The target is a MarR-family DNA-binding transcriptional regulator from Actinomycetes: MALYSENRQAAAQAVLFHAAVASRAGLNVTDVTCLALLDKEGPMTAGQLARRTGLSKGGAITAVIDRLEKGGFARRRRDAVDRRQVIVELVRDGAYAELQGIFERFSKAYTALIEEYTDAEIAVLLDFARRSNELVRSQTEEIRSR

The starting design is a 79-residue minibinder: SDDNEEMLDIAEAARQHAQFLAEDIMEELEENPNGDPEERRRLKRLLVFALFEIQALSQLIDYLSRGGSADAFGFRFEN

Structure prediction before any mutation:
Amino acid sequence: MALYSENRQAAAQAVLFHAAVASRAGLNVTDVTCLALLDKEGPMTAGQLARRTGLSKGGAITAVIDRLEKGGFARRRRDAVDRRQVIVELVRDGAYAELQGIFERFSKAYTALIEEYTDAEIAVLLDFARRSNELVRSQTEEIRSR
Amino acid sequence: SDDNEEMLDIAEAARQHAQFLAEDIMEELEENPNGDPEERRRLKRLLVFALFEIQALSQLIDYLSRGGSADAFGFRFEN
Repeated sequence: MALYSENRQAAAQAVLFHAAVASRAGLNVTDVTCLALLDKEGPMTAGQLARRTGLSKGGAITAVIDRLEKGGFARRRRDAVDRRQVIVELVRDGAYAELQGIFERFSKAYTALIEEYTDAEIAVLLDFARRSNELVRSQTEEIRSR
Repeated sequence: SDDNEEMLDIAEAARQHAQFLAEDIMEELEENPNGDPEERRRLKRLLVFALFEIQALSQLIDYLSRGGSADAFGFRFEN
């Protein structure tokens, strides 16, 4: 029971953290997700970005890209090979740098916490997480197959 | 409600962040089974973070998707 209660609190804190980060950047959380993807994967078309983030509804990805451009986080350009394609790319030396710093500070703090655990303790945590995910997957499949 | 819809949007985006991270880590660990032990140690720790975050957010998303109240889950957003 204590573990279940802690999981609920963790979800609440994760939501509050992501909302606070996005708000500080003048963005919503979906916008920040798109920036993270552009940072990880590099330049991509609006269609690719929409598919990767689940924003297939018409106009949703365009609104995101507009906000990112207005904020100085990203820009549009024509594809050098297929000039009919519009590519979205991250502006690395602008507003994104501050956002990246926030995530870096969080990452450093979390790393310090996790280093307080031994390799054996981490192995147990990882085993539990994997088994929990499989349980949920299995139970979901049973509901759908009935 | 508007509160549940906003909360759900944020939770889904946050889970997607964690899923991207977990996918990257798992791919790296699988592709380099004999890689640098210290880097593998670091990646396993980061994977624990991502998997627990995914699990916690999935429970919240499920709860809200079924019409559960954000208040009952234990928090509110301030405007």

The site is largely helical. The binder's first helix lies against target residues including Val15, His18, Val29 and Thr33. Its second runs from Glu115 and Asp119, across a hydrophobic surface around Tyr110 and Leu126, to the target's N-terminal helix, which the binder's C-terminal loop also touches. All structures here are predictions, and every ranking is computed from them rather than measured. Mutations always refer to the binder.

## Variant 1: E53Y

E53Y ranks worse than the starting design. Glu53, in the second helix, rests on target Ala14 and hydrogen-bonds to target His18. Tyrosine touches both but makes no hydrogen bond, suggesting that a bulky ring suits this spot less well than a flexible carboxylate.

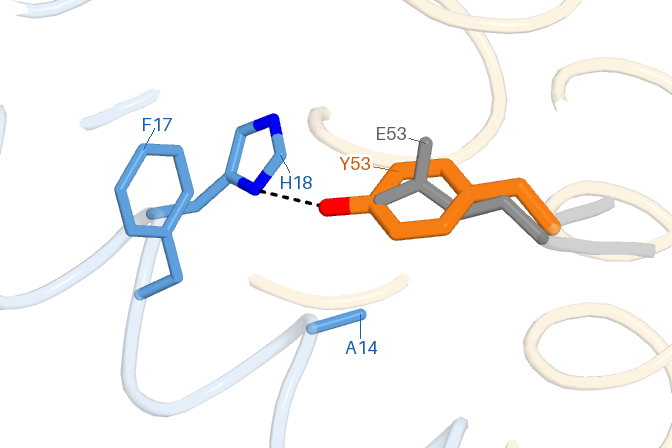
E53Y beside target Ala14, Phe17 and His18, with the old side chain in gray, the new one in orange and target residues in blue. Each close-up shows one of several predicted models, with close polar atoms joined by dashes; the text goes by what most predictions agree on, which may be fewer bonds.

## Variant 2: F75H

F75H leaves the ranking about the same. The loop's Phe75 covers target Ala12 and Val15, whereas the more polar histidine finds no lasting contact. Binder Phe77 picks up Ala12, which may compensate. The starting design stays.

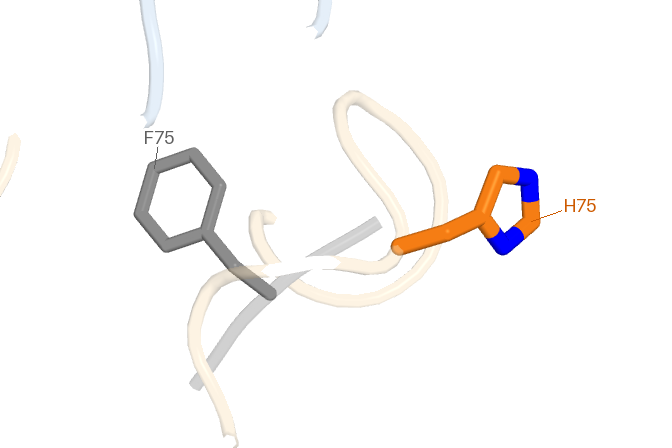
F75H, with the old binder laid onto the new pose and no target residue close enough to draw.

## Variant 3: A11G+Q16M+F49L

A11G+Q16M+F49L ranks level with the start and is not kept. Position 11 only grazes target Val15 either way. Met16 gives up glutamine's hydrogen bonds to the target backbone at Arg52 and Thr53, lying against Thr33 and Leu37 instead. Leu49 keeps target Tyr110 but loses Phe106. Binder Glu53 also loses its hydrogen bond, so that bond alone may not explain variant 1.

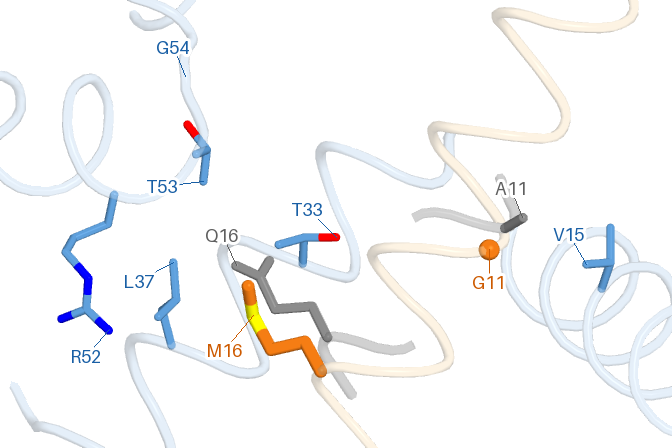
Q16M and A11G near target Val15, Thr33, Leu37, Arg52 and Thr53.

## Variant 4: F77I

F77I makes little difference to the ranking. The loop's phenylalanine leans on target Val15, while isoleucine merely brushes Leu16. The ring appears dispensable, and the starting design remains.

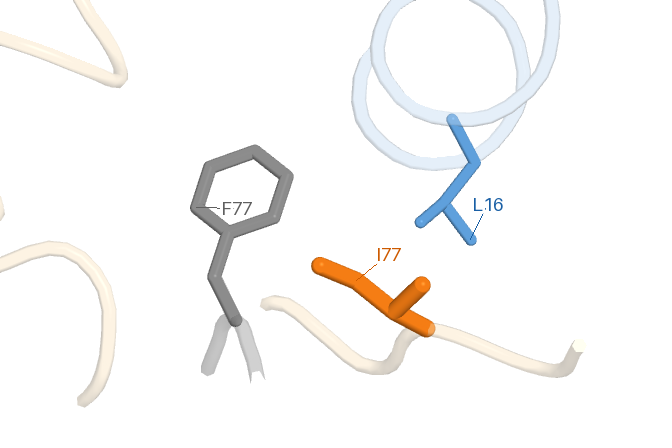
F77I near target Leu16, with the old binder laid onto the new pose.

## Variant 5: H17L

H17L ranks better and becomes the best design so far. In the first helix, His17 sits against target His18. Leucine makes only glancing contact with target His18, Val32, Thr33, Ala36 and Phe103, so the contacts do not explain the gain. A nonpolar, helix-favoring side chain may simply suit these partly hydrophobic surroundings.

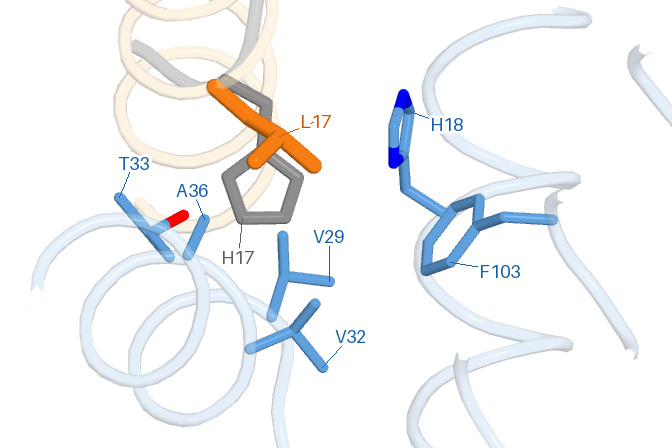
H17L among target His18, Val29, Val32, Thr33, Ala36 and Phe103.

## Variant 6: F49Y+A72D+F73Y

With F49Y+A72D+F73Y the design again ranks better, and all three mutations are carried forward. Tyr49 keeps phenylalanine's contacts with target Phe106 and Tyr110, and its backbone now hydrogen-bonds to Tyr110. In the loop, Asp72 makes a backbone hydrogen bond to target Arg8, which alanine only skims in the preceding design. Tyr73 extends from target Arg8 to Ala11. No single mutation can be credited.

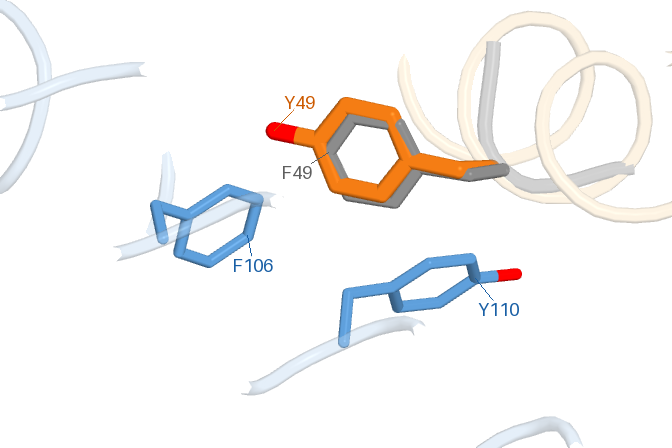
F49Y beside target Phe106 and Tyr110.

## Variant 7: R41N+E53F+Q59I

R41N+E53F+Q59I ranks far worse than the best design so far. Arg41, in the second helix, forms salt bridges with target Glu115 and Asp119; the short, neutral asparagine holds neither. Phe53 trades the hydrogen bond to target His18 for contacts with Ala10 and Tyr110, while position 59 remains marginal. Both the lost charge pairing and the ring at 53 are plausible causes.

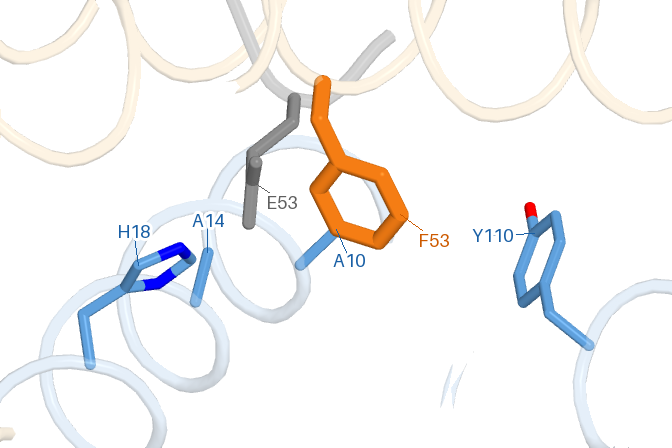
E53F among target Ala10, Ala14, His18 and Tyr110.

## Variant 8: K44R

K44R ranks about the same and is not adopted. Both side chains lie against target Leu126 from the second helix. Each has a long aliphatic stem and a positive tip, which probably makes them interchangeable here.

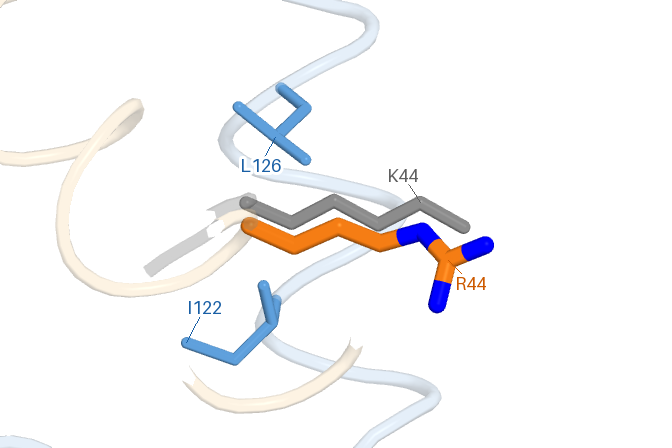
K44R beside target Ile122 and Leu126.

## Variant 9: Q16D+V48Y+F77M

The combination Q16D+V48Y+F77M ranks worse. The shorter Asp16 hardly reaches target Thr33 and loses glutamine's bond to the Arg52 backbone. Met77 slips away from target Val15 and Leu16. Tyr48 adds target Ala129 to valine's contacts, but binder Phe52 loses target Leu125 and Phe128. The large ring may crowd its neighbor, though its effect is not isolated.

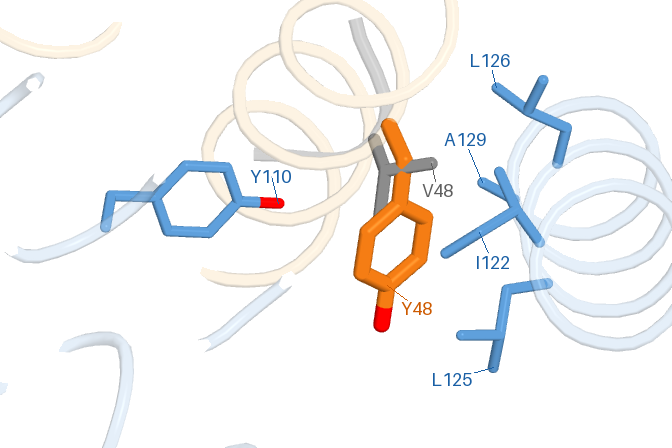
V48Y among target Tyr110, Ile122, Leu125, Leu126 and Ala129.

## Variant 10: A14Y+R41N+K44D

A14Y+R41N+K44D ranks far worse. Tyr14 keeps alanine's contact with target His18, reaches Val29 and hydrogen-bonds to the Ala19 backbone. However, binder Ile10 loses target Val15 and binder Gln16 loses target Thr33, as if the ring displaces the first helix. Asn41 again forfeits both salt bridges. Asp44 still touches target Leu126 but reverses a charge near the acidic patch.

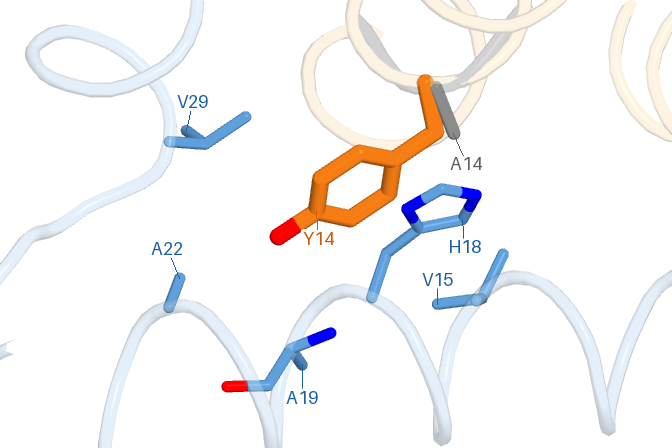
A14Y among target Val15, His18, Ala19, Ala22 and Val29.

## Variant 11: I54V+D72A+Y73V

I54V+D72A+Y73V ranks worse than the best design so far. Position 54 goes from no regular contact to a faint one with target Asn133. Ala72 loses the backbone bond to target Arg8, and Val73 keeps Arg8 but no longer reaches Ala11. The smaller loop residues may cover the target's N-terminal helix less well.

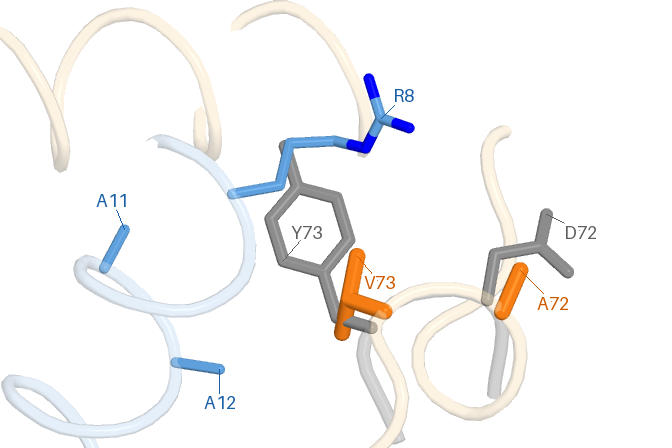
Y73V and D72A near target Arg8, Ala11 and Ala12.

## Variant 12: L47M+E53F+F75D

For L47M+E53F+F75D, the ranking is far worse. Met47 preserves leucine's contact with target Leu126. Phe53 touches target Ala14 but cannot hydrogen-bond to His18, and Asp75 abandons the hydrophobic patch of target Ala12, Val15 and Leu16. Since histidine at 75 loses contact without penalty, aspartate's charge or the ring at 53 seems the likelier cause.

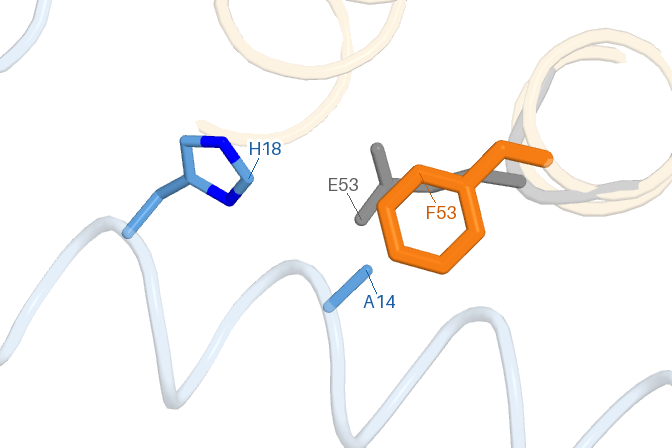
E53F beside target Ala14 and His18.

## Variant 13: R41Y+D72S+R76L

R41Y+D72S+R76L also ranks far worse. Tyr41 only grazes the target's acidic patch, and binder Arg45 loses its hydrogen bonds to target Tyr110 and Tyr117. Ser72 keeps the backbone bond to target Arg8, while Leu76 adds just a light touch on Gln9. Every replacement of Arg41 so far accompanies a large drop, which implicates its salt bridges, although other mutations are always present.

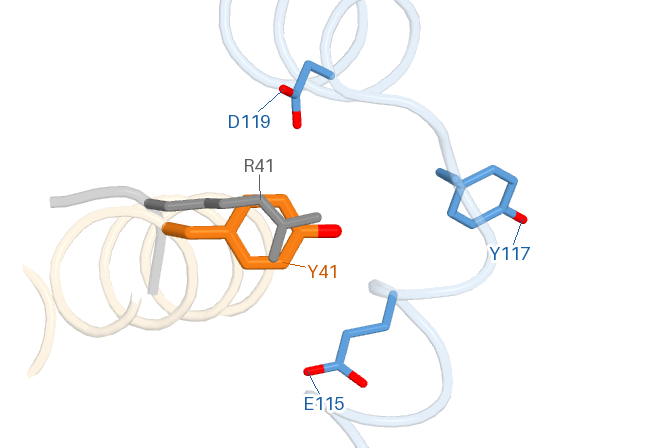
R41Y near target Glu115, Tyr117 and Asp119.

## Variant 14: Y49W+F52D+Y73I

Y49W+F52D+Y73I ranks far worse than the best design so far. Trp49 still meets target Phe106 and Tyr110, without the backbone bond, and Ile73 has only light contacts around target Arg8. Phe52 lies against target Leu125, Phe128 and Ala129, all of which aspartate lets go. Placing a charge against this hydrophobic surface is probably costly, though the three effects cannot be separated.

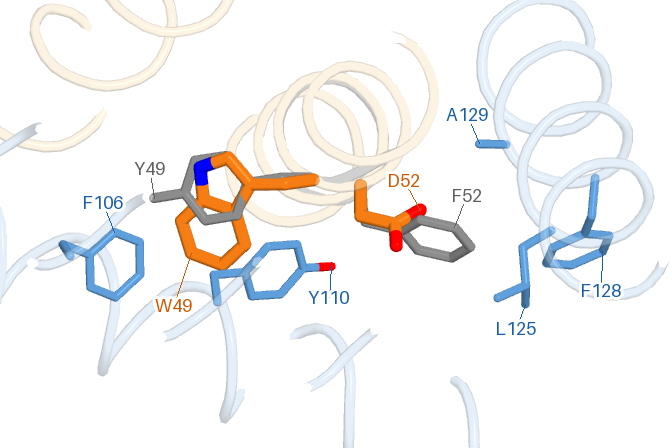
Y49W and F52D with target Phe106, Tyr110, Leu125, Phe128 and Ala129.

## Variant 15: F20Y+L46Y+D72N

F20Y+L46Y+D72N leaves the ranking roughly unchanged and is not kept. Tyr20 adds target Ala36 to phenylalanine's contacts with Leu37 and Lys40. Tyr46 reaches target Phe106 and Ser107, where leucine only brushes Tyr110, and Asn72 retains the bond to target Arg8. Binder Gln16, Arg45 and Tyr49 each lose a hydrogen bond, so gains and losses may cancel.

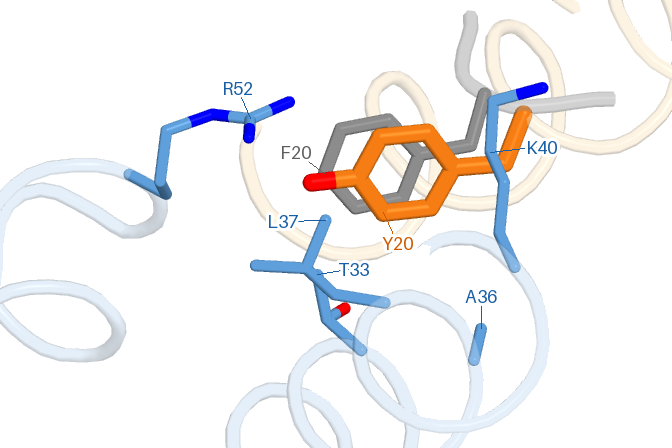
F20Y among target Thr33, Ala36, Leu37, Lys40 and Arg52.

## Variant 16: I10E

I10E ranks far worse. Ile10, in the first helix, nestles against target Val15 and Val29; with glutamate, the prediction gives no reliable placement of the binder. The likely reason is that two valines offer a buried carboxylate nothing to replace its lost water.

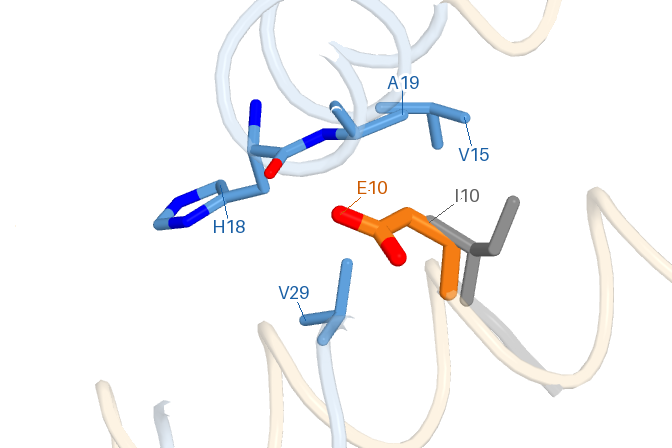
I10E near target Val15, His18, Ala19 and Val29, with the variant laid onto the earlier design's pose.

## Variant 17: E12I+D62N+F75Y

E12I+D62N+F75Y ranks better and takes over as the best design so far. Position 12 has no sustained target contact before or after. Asn62, in the second helix, hydrogen-bonds to target Thr140, where aspartate has no steady partner. Tyr75 keeps target Val15 and Leu16 but loses Ala12. The new bond may help, as may removing two negative charges, but no mutation is tested separately.

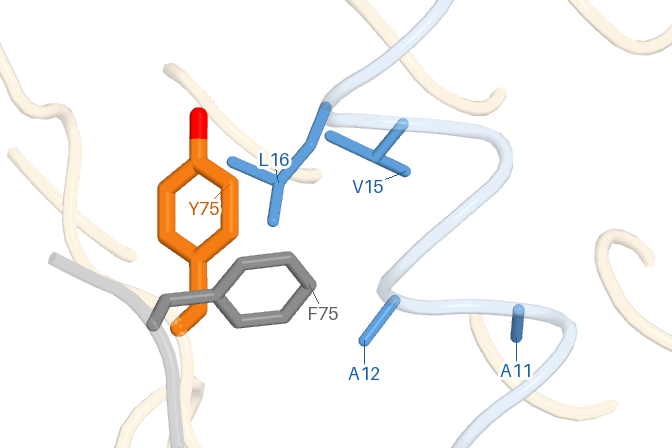
F75Y beside target Ala11, Ala12, Val15 and Leu16.

## Variant 18: I10E

Made in the updated design, I10E again ranks far worse. Isoleucine's contacts with target Val15 and Val29 give way to a complex that cannot be modelled with confidence. The intervening mutations evidently do not make a charge acceptable here.

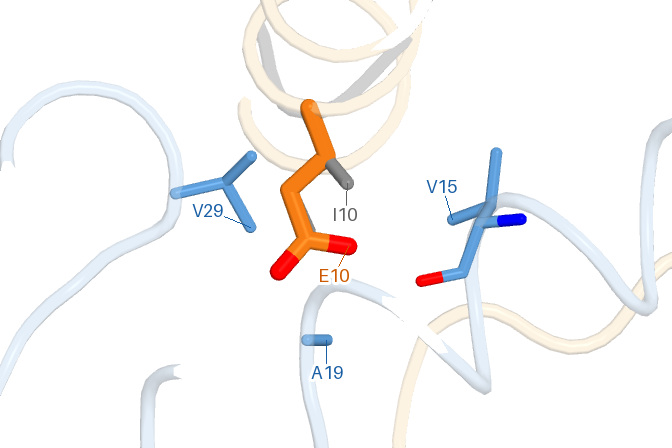
I10E near target Val15, Ala19 and Val29, with the variant laid onto the earlier design's pose.

## What the predictions favor

The best design overall is variant 17, carrying E12I+H17L+F49Y+D62N+A72D+F73Y+F75Y. It ranks far better than the start, and its interface is predicted with confidence.

Its sequence is: SDDNEEMLDIAIAARQLAQFLAEDIMEELEENPNGDPEERRRLKRLLVYALFEIQALSQLINYLSRGGSADDYGYRFEN

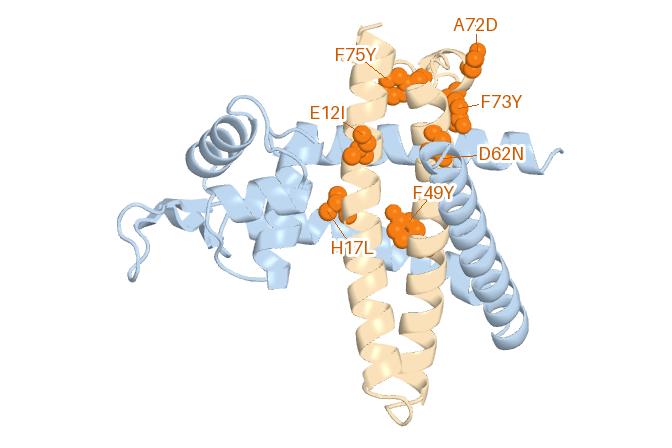
The final complex, with the target in pale blue, the binder in pale orange and side chains that differ from the start as orange spheres.

In the first helix, the predictions favor a hydrophobic residue at binder position 10, against target Val15 and Val29, and leucine over histidine at 17. Both preferences rest on single mutations, as does that for glutamate over tyrosine at 53, facing target His18.

In the second helix, binder Val48, Tyr49 and Phe52 cover the hydrophobic surface formed by target Phe106, Tyr110, Leu125, Leu126 and Phe128. Binder Arg41 and Arg45 supply long, positive side chains for the acidic patch of target Glu115 and Asp119. At the edges, the favored design has binder Asn62 bonded to target Thr140 and loop tyrosines at 73 and 75 on the target's N-terminal helix. Arginine at 44 and isoleucine at 77 are tolerated.

The clearest things to avoid are a negative charge at binder position 10 and an aromatic ring at 53. On the weaker evidence of combined mutations, the predictions also disfavor replacing Arg41, placing aspartate at 52 or 75, putting bulky rings at 14 or 48, and shrinking Tyr73.